A single aspartate on a loop of the target sits beside a mostly helical site, where the starting antibody surrounds it with side chains from two heavy-chain loops. The target is a putative transcriptional regulator from Abditibacterium utsteinense, possibly just one domain of it, and the binder is an antibody Fv. Every structure and outcome here is computed, and none has been tested experimentally.

Target: MTWMIRTKFEELRLKKLRDVGVTRLPLQQIAKETGLSFTTLQRLSAETNTRVDYATLDVLCRYFDCTVCELLQYVPNNQE

Starting design: VH: QVQLVQSGAEVKKPGASVKVSCETSGYTFTFRRVSWVRQAPGHGLEWMGWIYAGLVKTNYAQKLQGRVTMTTDTSTSTAYMELRSLRSDDTAVYYCARFTRSKTGADYWGQGTLVTVSS VL: DIQMTQSPSSVSASVGDRVTITCRASQGIKDGLAWFQHKPGKAPKLLIYAADNLKSGVPSRFSGSGSGTDFTLTISSLQPEDFATYYCQQYYGTPFTFGQGTRLEIK

Structure prediction before any mutation:
Amino acid sequence: MTWMIRTKFEELRLKKLRDVGVTRLPLQQIAKETGLSFTTLQRLSAETNTRVDYATLDVLCRYFDCTVCELLQYVPNNQE
Amino acid sequence: QVQLVQSGAEVKKPGASVKVSCETSGYTFTFRRVSWVRQAPGHGLEWMGWIYAGLVKTNYAQKLQGRVTMTTDTSTSTAYMELRSLRSDDTAVYYCARFTRSKTGADYWGQGTLVTVSS
Amino acid sequence: DIQMTQSPSSVSASVGDRVTITCRASQGIKDGLAWFQHKPGKAPKLLIYAADNLKSGVPSRFSGSGSGTDFTLTISSLQPEDFATYYCQQYYGTPFTFGQGTRLEIK
């Protein structure tokens, strides 16, 4: 069994979208607002990243108004 | 430190407009909503609306729809609230506040701006 | 619109008393409720957010409880500086309505 770290980026994006009352919040807009690269956001959205900089965590936590624990979650594989 | 500093008191005649400014510092202005709240003398707090500078999205209280406009200047991290067609019952202290649903609600407030509407 | 009804409208109490203020929503708001203290000439001050979370720097004699439609602010041992008007606000759905306020007077 493998242990997995989930990035809850999509859950937080949808929450922000609802909070601000828009029907879409595309990654290009998030890149514009945060200064993060589109590629970084694509990987976070698809959960294909294998690492994340502290600077990226900092700006995302400020942007989504969340803690690191709300952004990253340890999910043991054997508990699906 | 998060600060919201509002423009000074105003005296207006009925039918005029007022535009109150709210200069923010100590956080990323475009990441959060700014709410506007007012309190008329002898009355409770009344929510007026919010603006999200990141997408230039607004939400106004229905009672004020058509008379209120909220704008931002992201280069100065400043929110504005304009209330048109003023009536005497618009006399109030007007507050701006930084708002977020996910954590703390309206956690930092401006000092308030007294707007007096009198003949 | 979600109406917020506070009770009582005013209360007189002595220093050291336990004071309880209630707030009822006209529909479910989960934990999307904040409590504010408002003194004349000052901006409102956030005390409690998400129904029961104490804002940093607020004295521990303040506490909040409730979820859904019924909410309570409690001051466990009233101090002279607690003389103020208290408001609940729901932020579950726009418009983000306030209760009508509860004026707390010290005997």

Numbering runs sequentially along each chain. Each variant is built on and compared with the current lead, initially the starting design.

Problem: Heavy-chain L55 in CDR-H2 rests against target V22 and Q29, while K103 in CDR-H3 lies along D65 and C66 and forms a salt bridge with E70. What does L55M/K103R do?

Solution: The variant is predicted to bind worse. Methionine keeps the same partners and arginine pairs with both D65 and E70, but the C66 contact goes, and heavy-chain Y52 stops packing on K16. An extra salt bridge does not guarantee a gain.

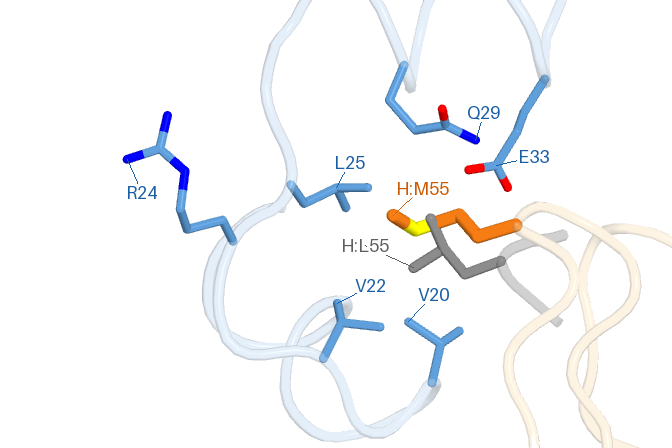
Heavy-chain L55M near target V22 and Q29, with the old side chain gray, the new one orange and target residues blue. Here and below, any dashes link polar atoms that lie close in one sampled model; the text goes by what most predictions agree on, which may be fewer bonds.

Problem: Heavy-chain F31 in CDR-H1 nestles among target E33, T34, V59, R62 and Y63, its backbone bonded to K16. Y52 hydrogen-bonds to K16 and E33, and R101 leans on D19. How does F31Y/Y52F/R101Q fare?

Solution: It is predicted to bind far worse, with no reliable placement on the target. An added hydroxyl may crowd position 31 while a useful one disappears from 52, but the swaps cannot be separated.

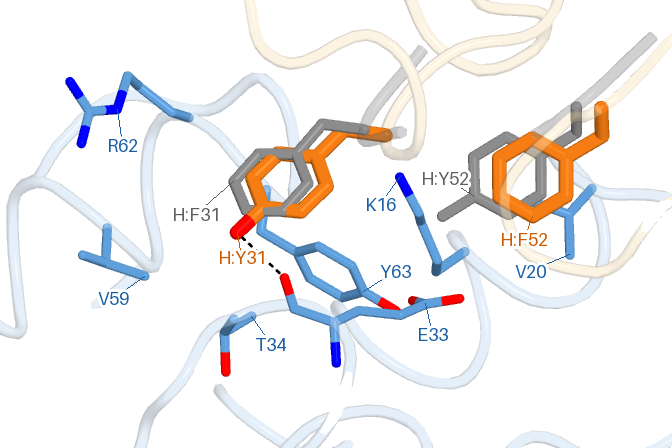
Heavy-chain F31Y/Y52F with target K16, E33, R62 and Y63.

Problem: Next to heavy-chain F31 in its pocket, R32 pairs with target D65 and R33 bonds to the backbone of D19. What follows from F31L/R32K/R33D?

Solution: Predicted binding is far worse, and the complex has no dependable arrangement. Plausibly, leucine underfills the pocket and the new aspartate repels D19.

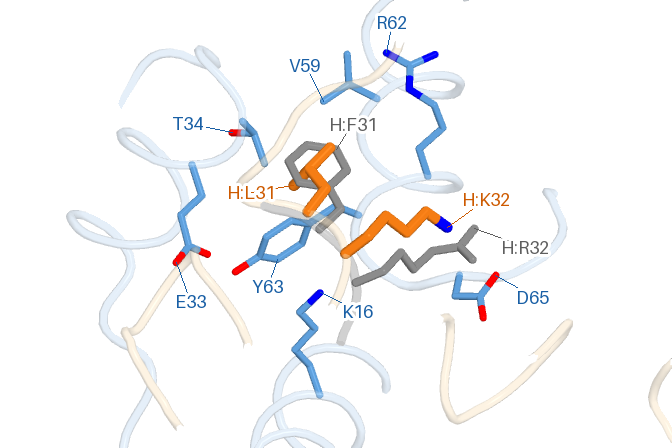
Heavy-chain F31L/R32K with target R62, Y63 and D65.

Problem: Heavy-chain R32T/L55P replaces the arginine paired with target D65 and the leucine against V22 and Q29. What happens?

Solution: This variant is predicted to bind far worse and finds no convincing fit. Threonine cannot form the salt bridge, and proline may distort CDR-H2; either could be responsible.

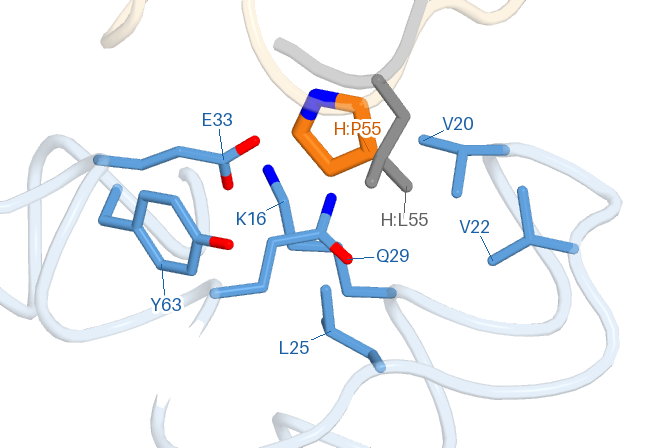
Heavy-chain L55P near target V22 and Q29.

Problem: Heavy-chain T28 hydrogen-bonds to target R62, R33 to the D19 backbone, and K103 pairs with E70. How do the rings of T28W/R33Y/K103H compare?

Solution: The design is predicted to bind worse. Tryptophan trades the R62 bond for contact with T34 and V59, tyrosine reaches V20, and histidine reduces the E70 salt bridge to a hydrogen bond. Heavy-chain F31 also loses its bond to K16, so the polar losses may outweigh the added packing.

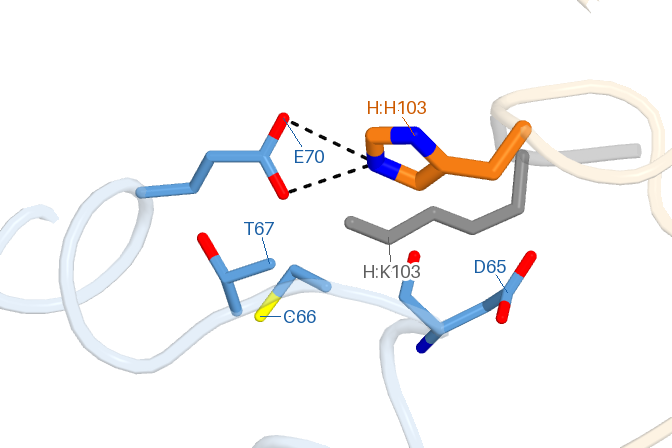
Heavy-chain K103H beside target D65, C66 and E70.

Problem: Heavy-chain Y52 bonds to target K16 and E33, L55 covers V22, and S102 bonds to D65. What about Y52Q/L55F/S102F?

Solution: Far worse binding is predicted, without a trustworthy docked structure. Losing the tyrosine ring could hurt, as could replacing a small polar serine with a bulky hydrophobe.

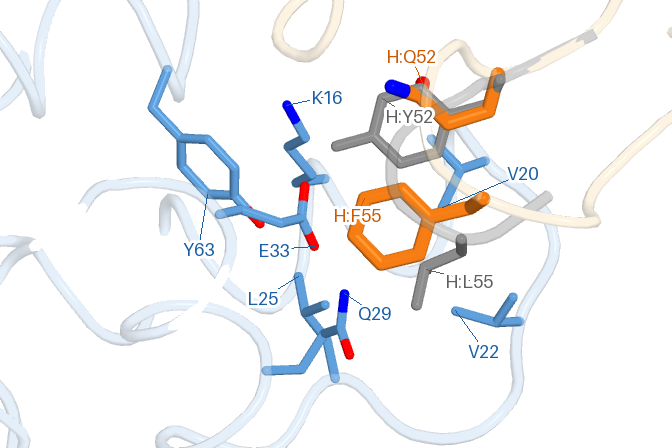
Heavy-chain Y52Q/L55F, overlaid on the earlier design's pose, near target K16, V22 and E33.

Problem: Heavy-chain R33 touches target D19, L55 touches V22 and Q29, and light-chain G93 in CDR-L3 has no lasting contact. What comes of heavy-chain R33L/L55M with light-chain G93S?

Solution: The variant is predicted to bind far better and becomes the current lead. L33 settles against target V20, M55 keeps the same partners, and light-chain S93 stays off the target. Heavy-chain R101 and K103 gain bonds to the backbones of R18 and D65. Leucine against valine is an attractive hydrophobic explanation, though no swap is isolated.

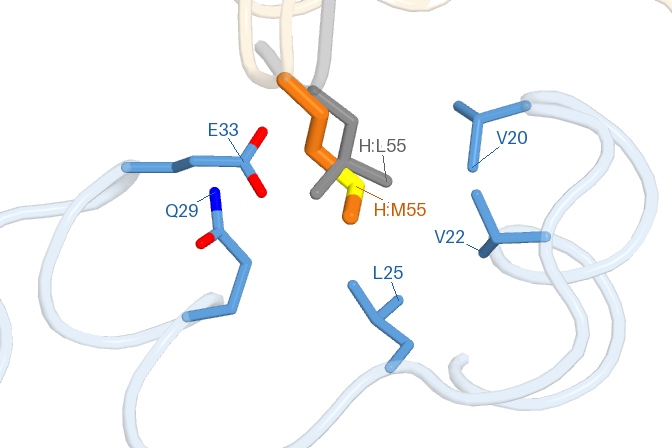
Heavy-chain L55M with target V20, V22 and Q29.

Problem: Heavy-chain L33 and W50 now both touch target V20, and F31 fills its pocket. What does F31L/L33H/W50T bring?

Solution: It is predicted to bind far worse. Histidine bonds to the D19 and V20 backbones, but threonine loses touch with the target and leucine packs only on R62 and Y63. The bond from heavy-chain T28 to R62 also goes. Shrinking two aromatics probably costs too much buried surface.

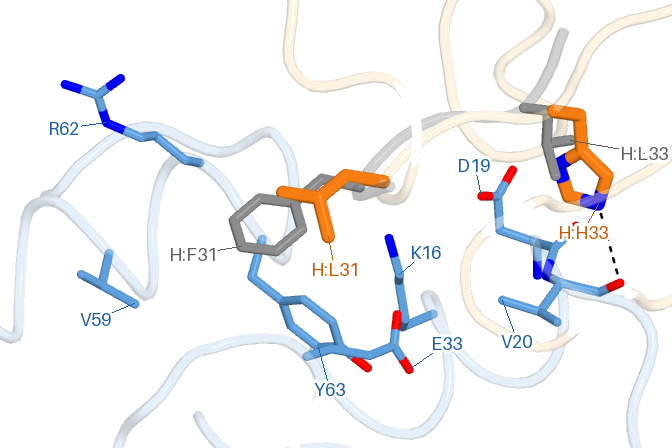
Heavy-chain F31L/L33H with target D19, V20, R62 and Y63.

Problem: Heavy-chain V34 makes no steady contact, while T100 in CDR-H3 hydrogen-bonds to target D65. What is the effect of V34T/T100R?

Solution: This pair is predicted to bind better and is carried forward as the current lead. R100 forms a salt bridge with D65, R101 gains a bond to the D19 backbone, and S102 loses a backbone bond to that residue. Charge pairing seems the likeliest cause, although the threonine, still out of contact, could help indirectly.

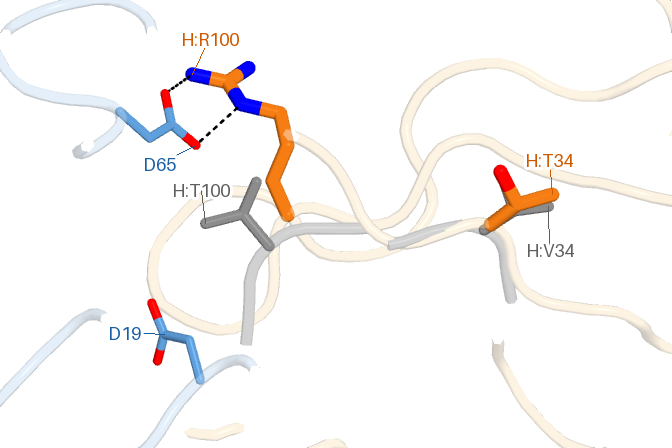
Heavy-chain V34T/T100R with target D19 and D65.

Problem: Heavy-chain W50 lies on target V20, and the backbone of G54 bonds to Q29. How does W50F/G54R do?

Solution: Binding is predicted to be worse. Phenylalanine only grazes D19 and V20, and arginine rests on E33 without the Q29 bond. Fresh contacts from heavy-chain K57 to V20 and G21 apparently fail to compensate.

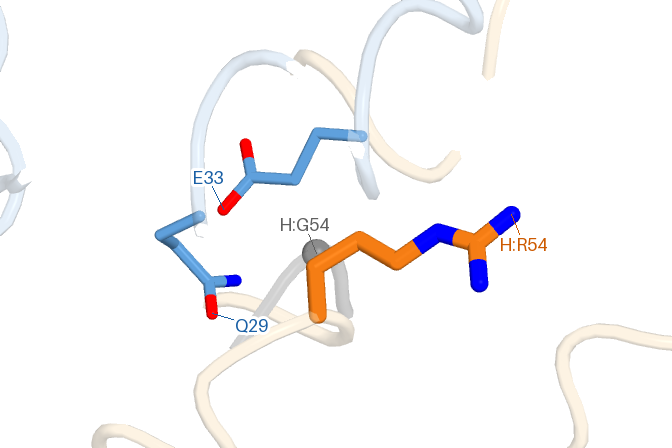
Heavy-chain G54R near target Q29 and E33.

Problem: Heavy-chain F31 occupies the pocket, and Y52 bonds to target K16 and E33 while packing on V20. What if they become F31L/Y52F?

Solution: The variant is predicted to bind far worse. Leucine retains only R62 and Y63, phenylalanine only V20, and heavy-chain T28 releases R62. Both the ring at 31 and the hydroxyl at 52 may matter.

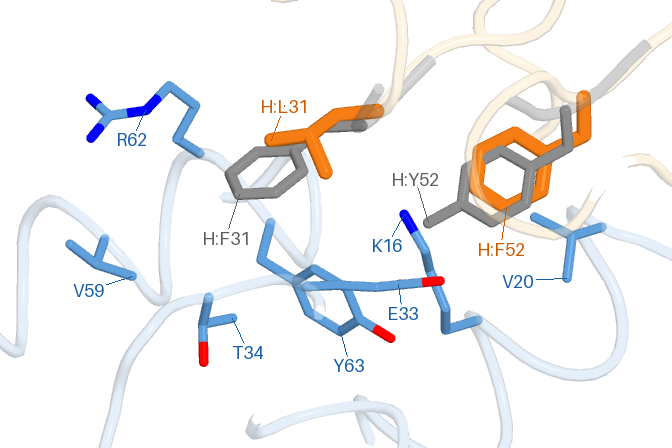
Heavy-chain F31L/Y52F with target K16, V20, E33 and Y63.

Problem: Heavy-chain F31G/M55L/R100T strips the side chain from the pocket and restores the starting residues facing target V22 and D65. Where does that leave the design?

Solution: It is predicted to bind far worse, with no credible complex. Because both restored residues were compatible with docking earlier, the emptied pocket is the chief suspect.

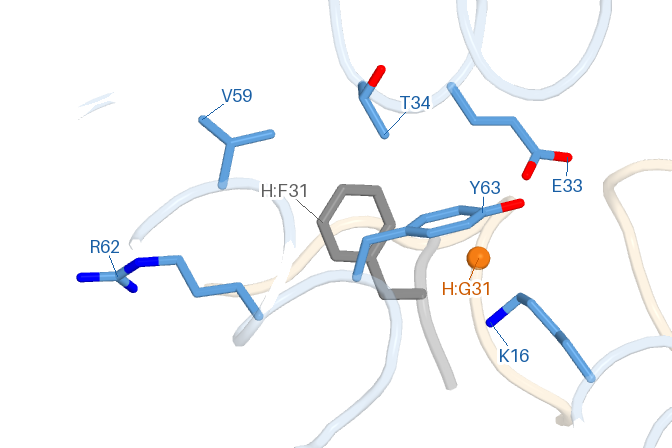
Heavy-chain F31G with target T34, V59, R62 and Y63.

Problem: Heavy-chain G54 holds target Q29 through its backbone, and S102 now hydrogen-bonds to K15 and D19. What does G54N/S102G yield?

Solution: The prediction is for worse binding. Asparagine exchanges the Q29 bond for contact with E33, glycine merely brushes K15, and heavy-chain F31 slips off E33. The missing hydrogen bonds at both positions probably contribute.

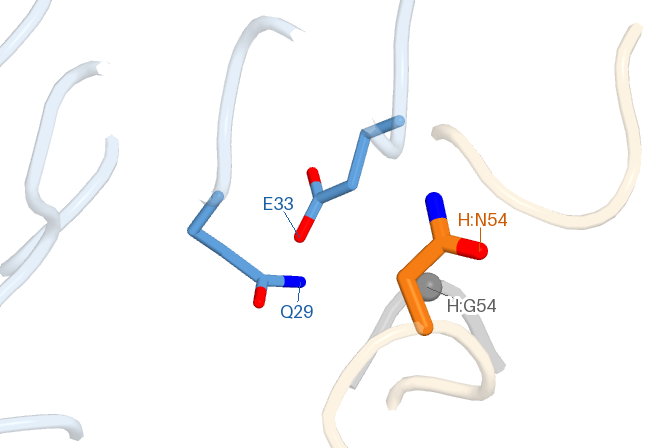
Heavy-chain G54N near target Q29 and E33.

Problem: Heavy-chain T30 skims target E33, and G54 bonds to Q29. How is T30H/G54H received?

Solution: It is predicted to bind worse. H30 remains peripheral, while H54 lies on E33 and lacks the Q29 bond. Heavy-chain F31 loses E33 and Y52 loses its K16 bond, suggesting that a side chain at 54 disturbs nearby contacts.

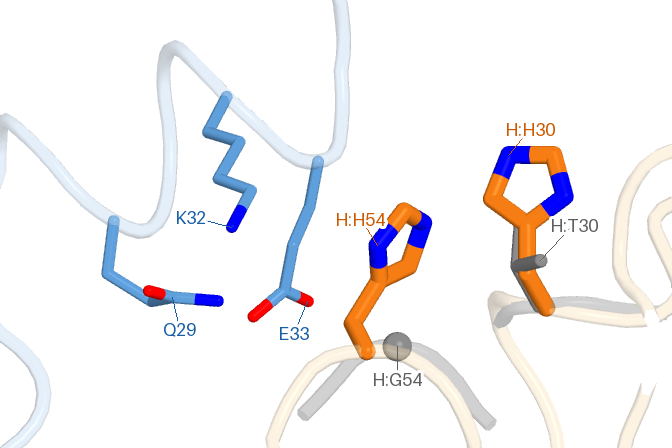
Heavy-chain T30H/G54H with target Q29, K32 and E33.

Problem: Heavy-chain M55 touches target V22 and Q29, and K103 lies on D65 and pairs with E70, close to the like charge of K15. What does M55L/K103R change?

Solution: The variant is predicted to bind about equally well, and the current lead stays. Leucine keeps the same partners, and arginine keeps E70 while bonding to the D65 backbone. Unless the effects cancel, both swaps are tolerated here, which hints that methionine contributed little to the earlier gain.

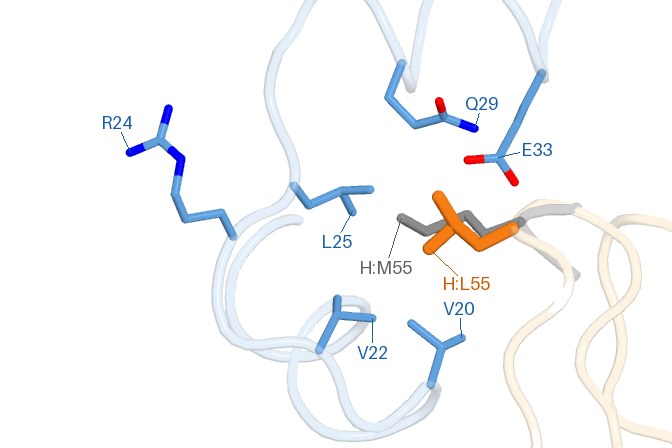
Heavy-chain M55L near target V22 and Q29.

Problem: With heavy-chain F31 in the pocket and G54 bonded to target Q29, what results from F31I/G54S?

Solution: Predicted binding is worse. Isoleucine keeps the backbone bond to K16 but packs only on R62 and Y63, and heavy-chain T28 loses R62. Even serine gives up the Q29 bond for contact with E33. Both positions appear sensitive to shape.

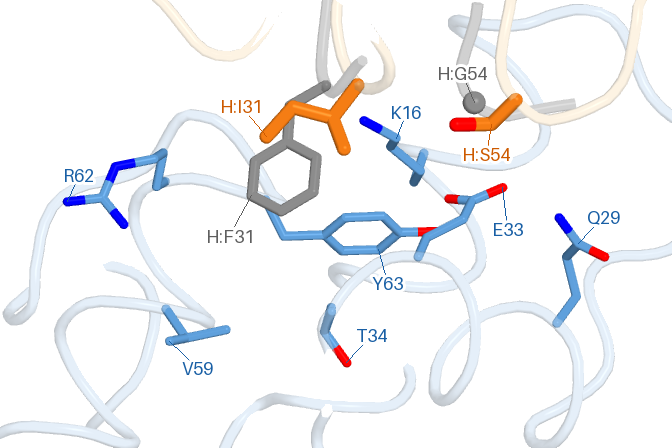
Heavy-chain F31I/G54S with target Q29, E33, R62 and Y63.

The best design overall carries heavy-chain R33L/V34T/L55M/T100R and light-chain G93S. It is predicted to bind far better than the start, with a confidently modelled interface.

Final design: VH: QVQLVQSGAEVKKPGASVKVSCETSGYTFTFRLTSWVRQAPGHGLEWMGWIYAGMVKTNYAQKLQGRVTMTTDTSTSTAYMELRSLRSDDTAVYYCARFRRSKTGADYWGQGTLVTVSS VL: DIQMTQSPSSVSASVGDRVTITCRASQGIKDGLAWFQHKPGKAPKLLIYAADNLKSGVPSRFSGSGSGTDFTLTISSLQPEDFATYYCQQYYSTPFTFGQGTRLEIK

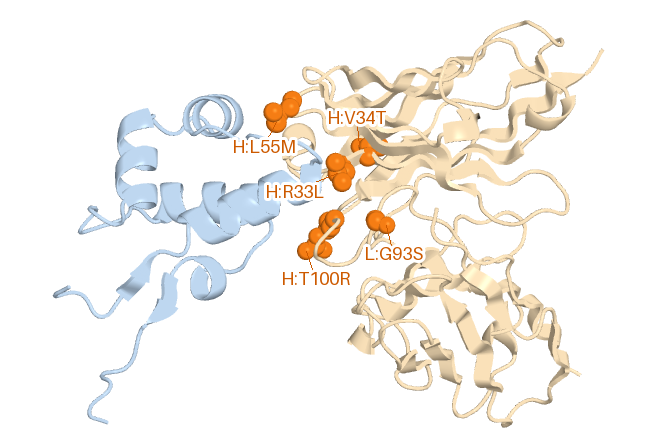
The whole final complex, with the target pale blue, the binder pale orange and side chains that differ from the start as orange spheres.

The predictions favor an interface carried by the heavy chain, with phenylalanine at 31 filling the pocket of target E33, T34, V59, R62 and Y63. Nearby, they favor T28 bonding to R62, Y52 bonding to K16 and E33, and glycine at 54 preserving the bond to Q29. The target's V20 and V22 appear to suit hydrophobic partners: tryptophan at 50, probably leucine at 33, and methionine or leucine at 55. Its acidic D65 and E70 suit arginines at 32 and 100 and lysine or arginine at 103, while R101 and S102 supply hydrogen bonds around K15, R18 and D19.

The predictions argue against replacing F31, shrinking W50, removing the Y52 hydroxyl or adding a side chain at 54. Because every variant combines swaps, these preferences remain inferences, strongest where the same contacts are lost repeatedly.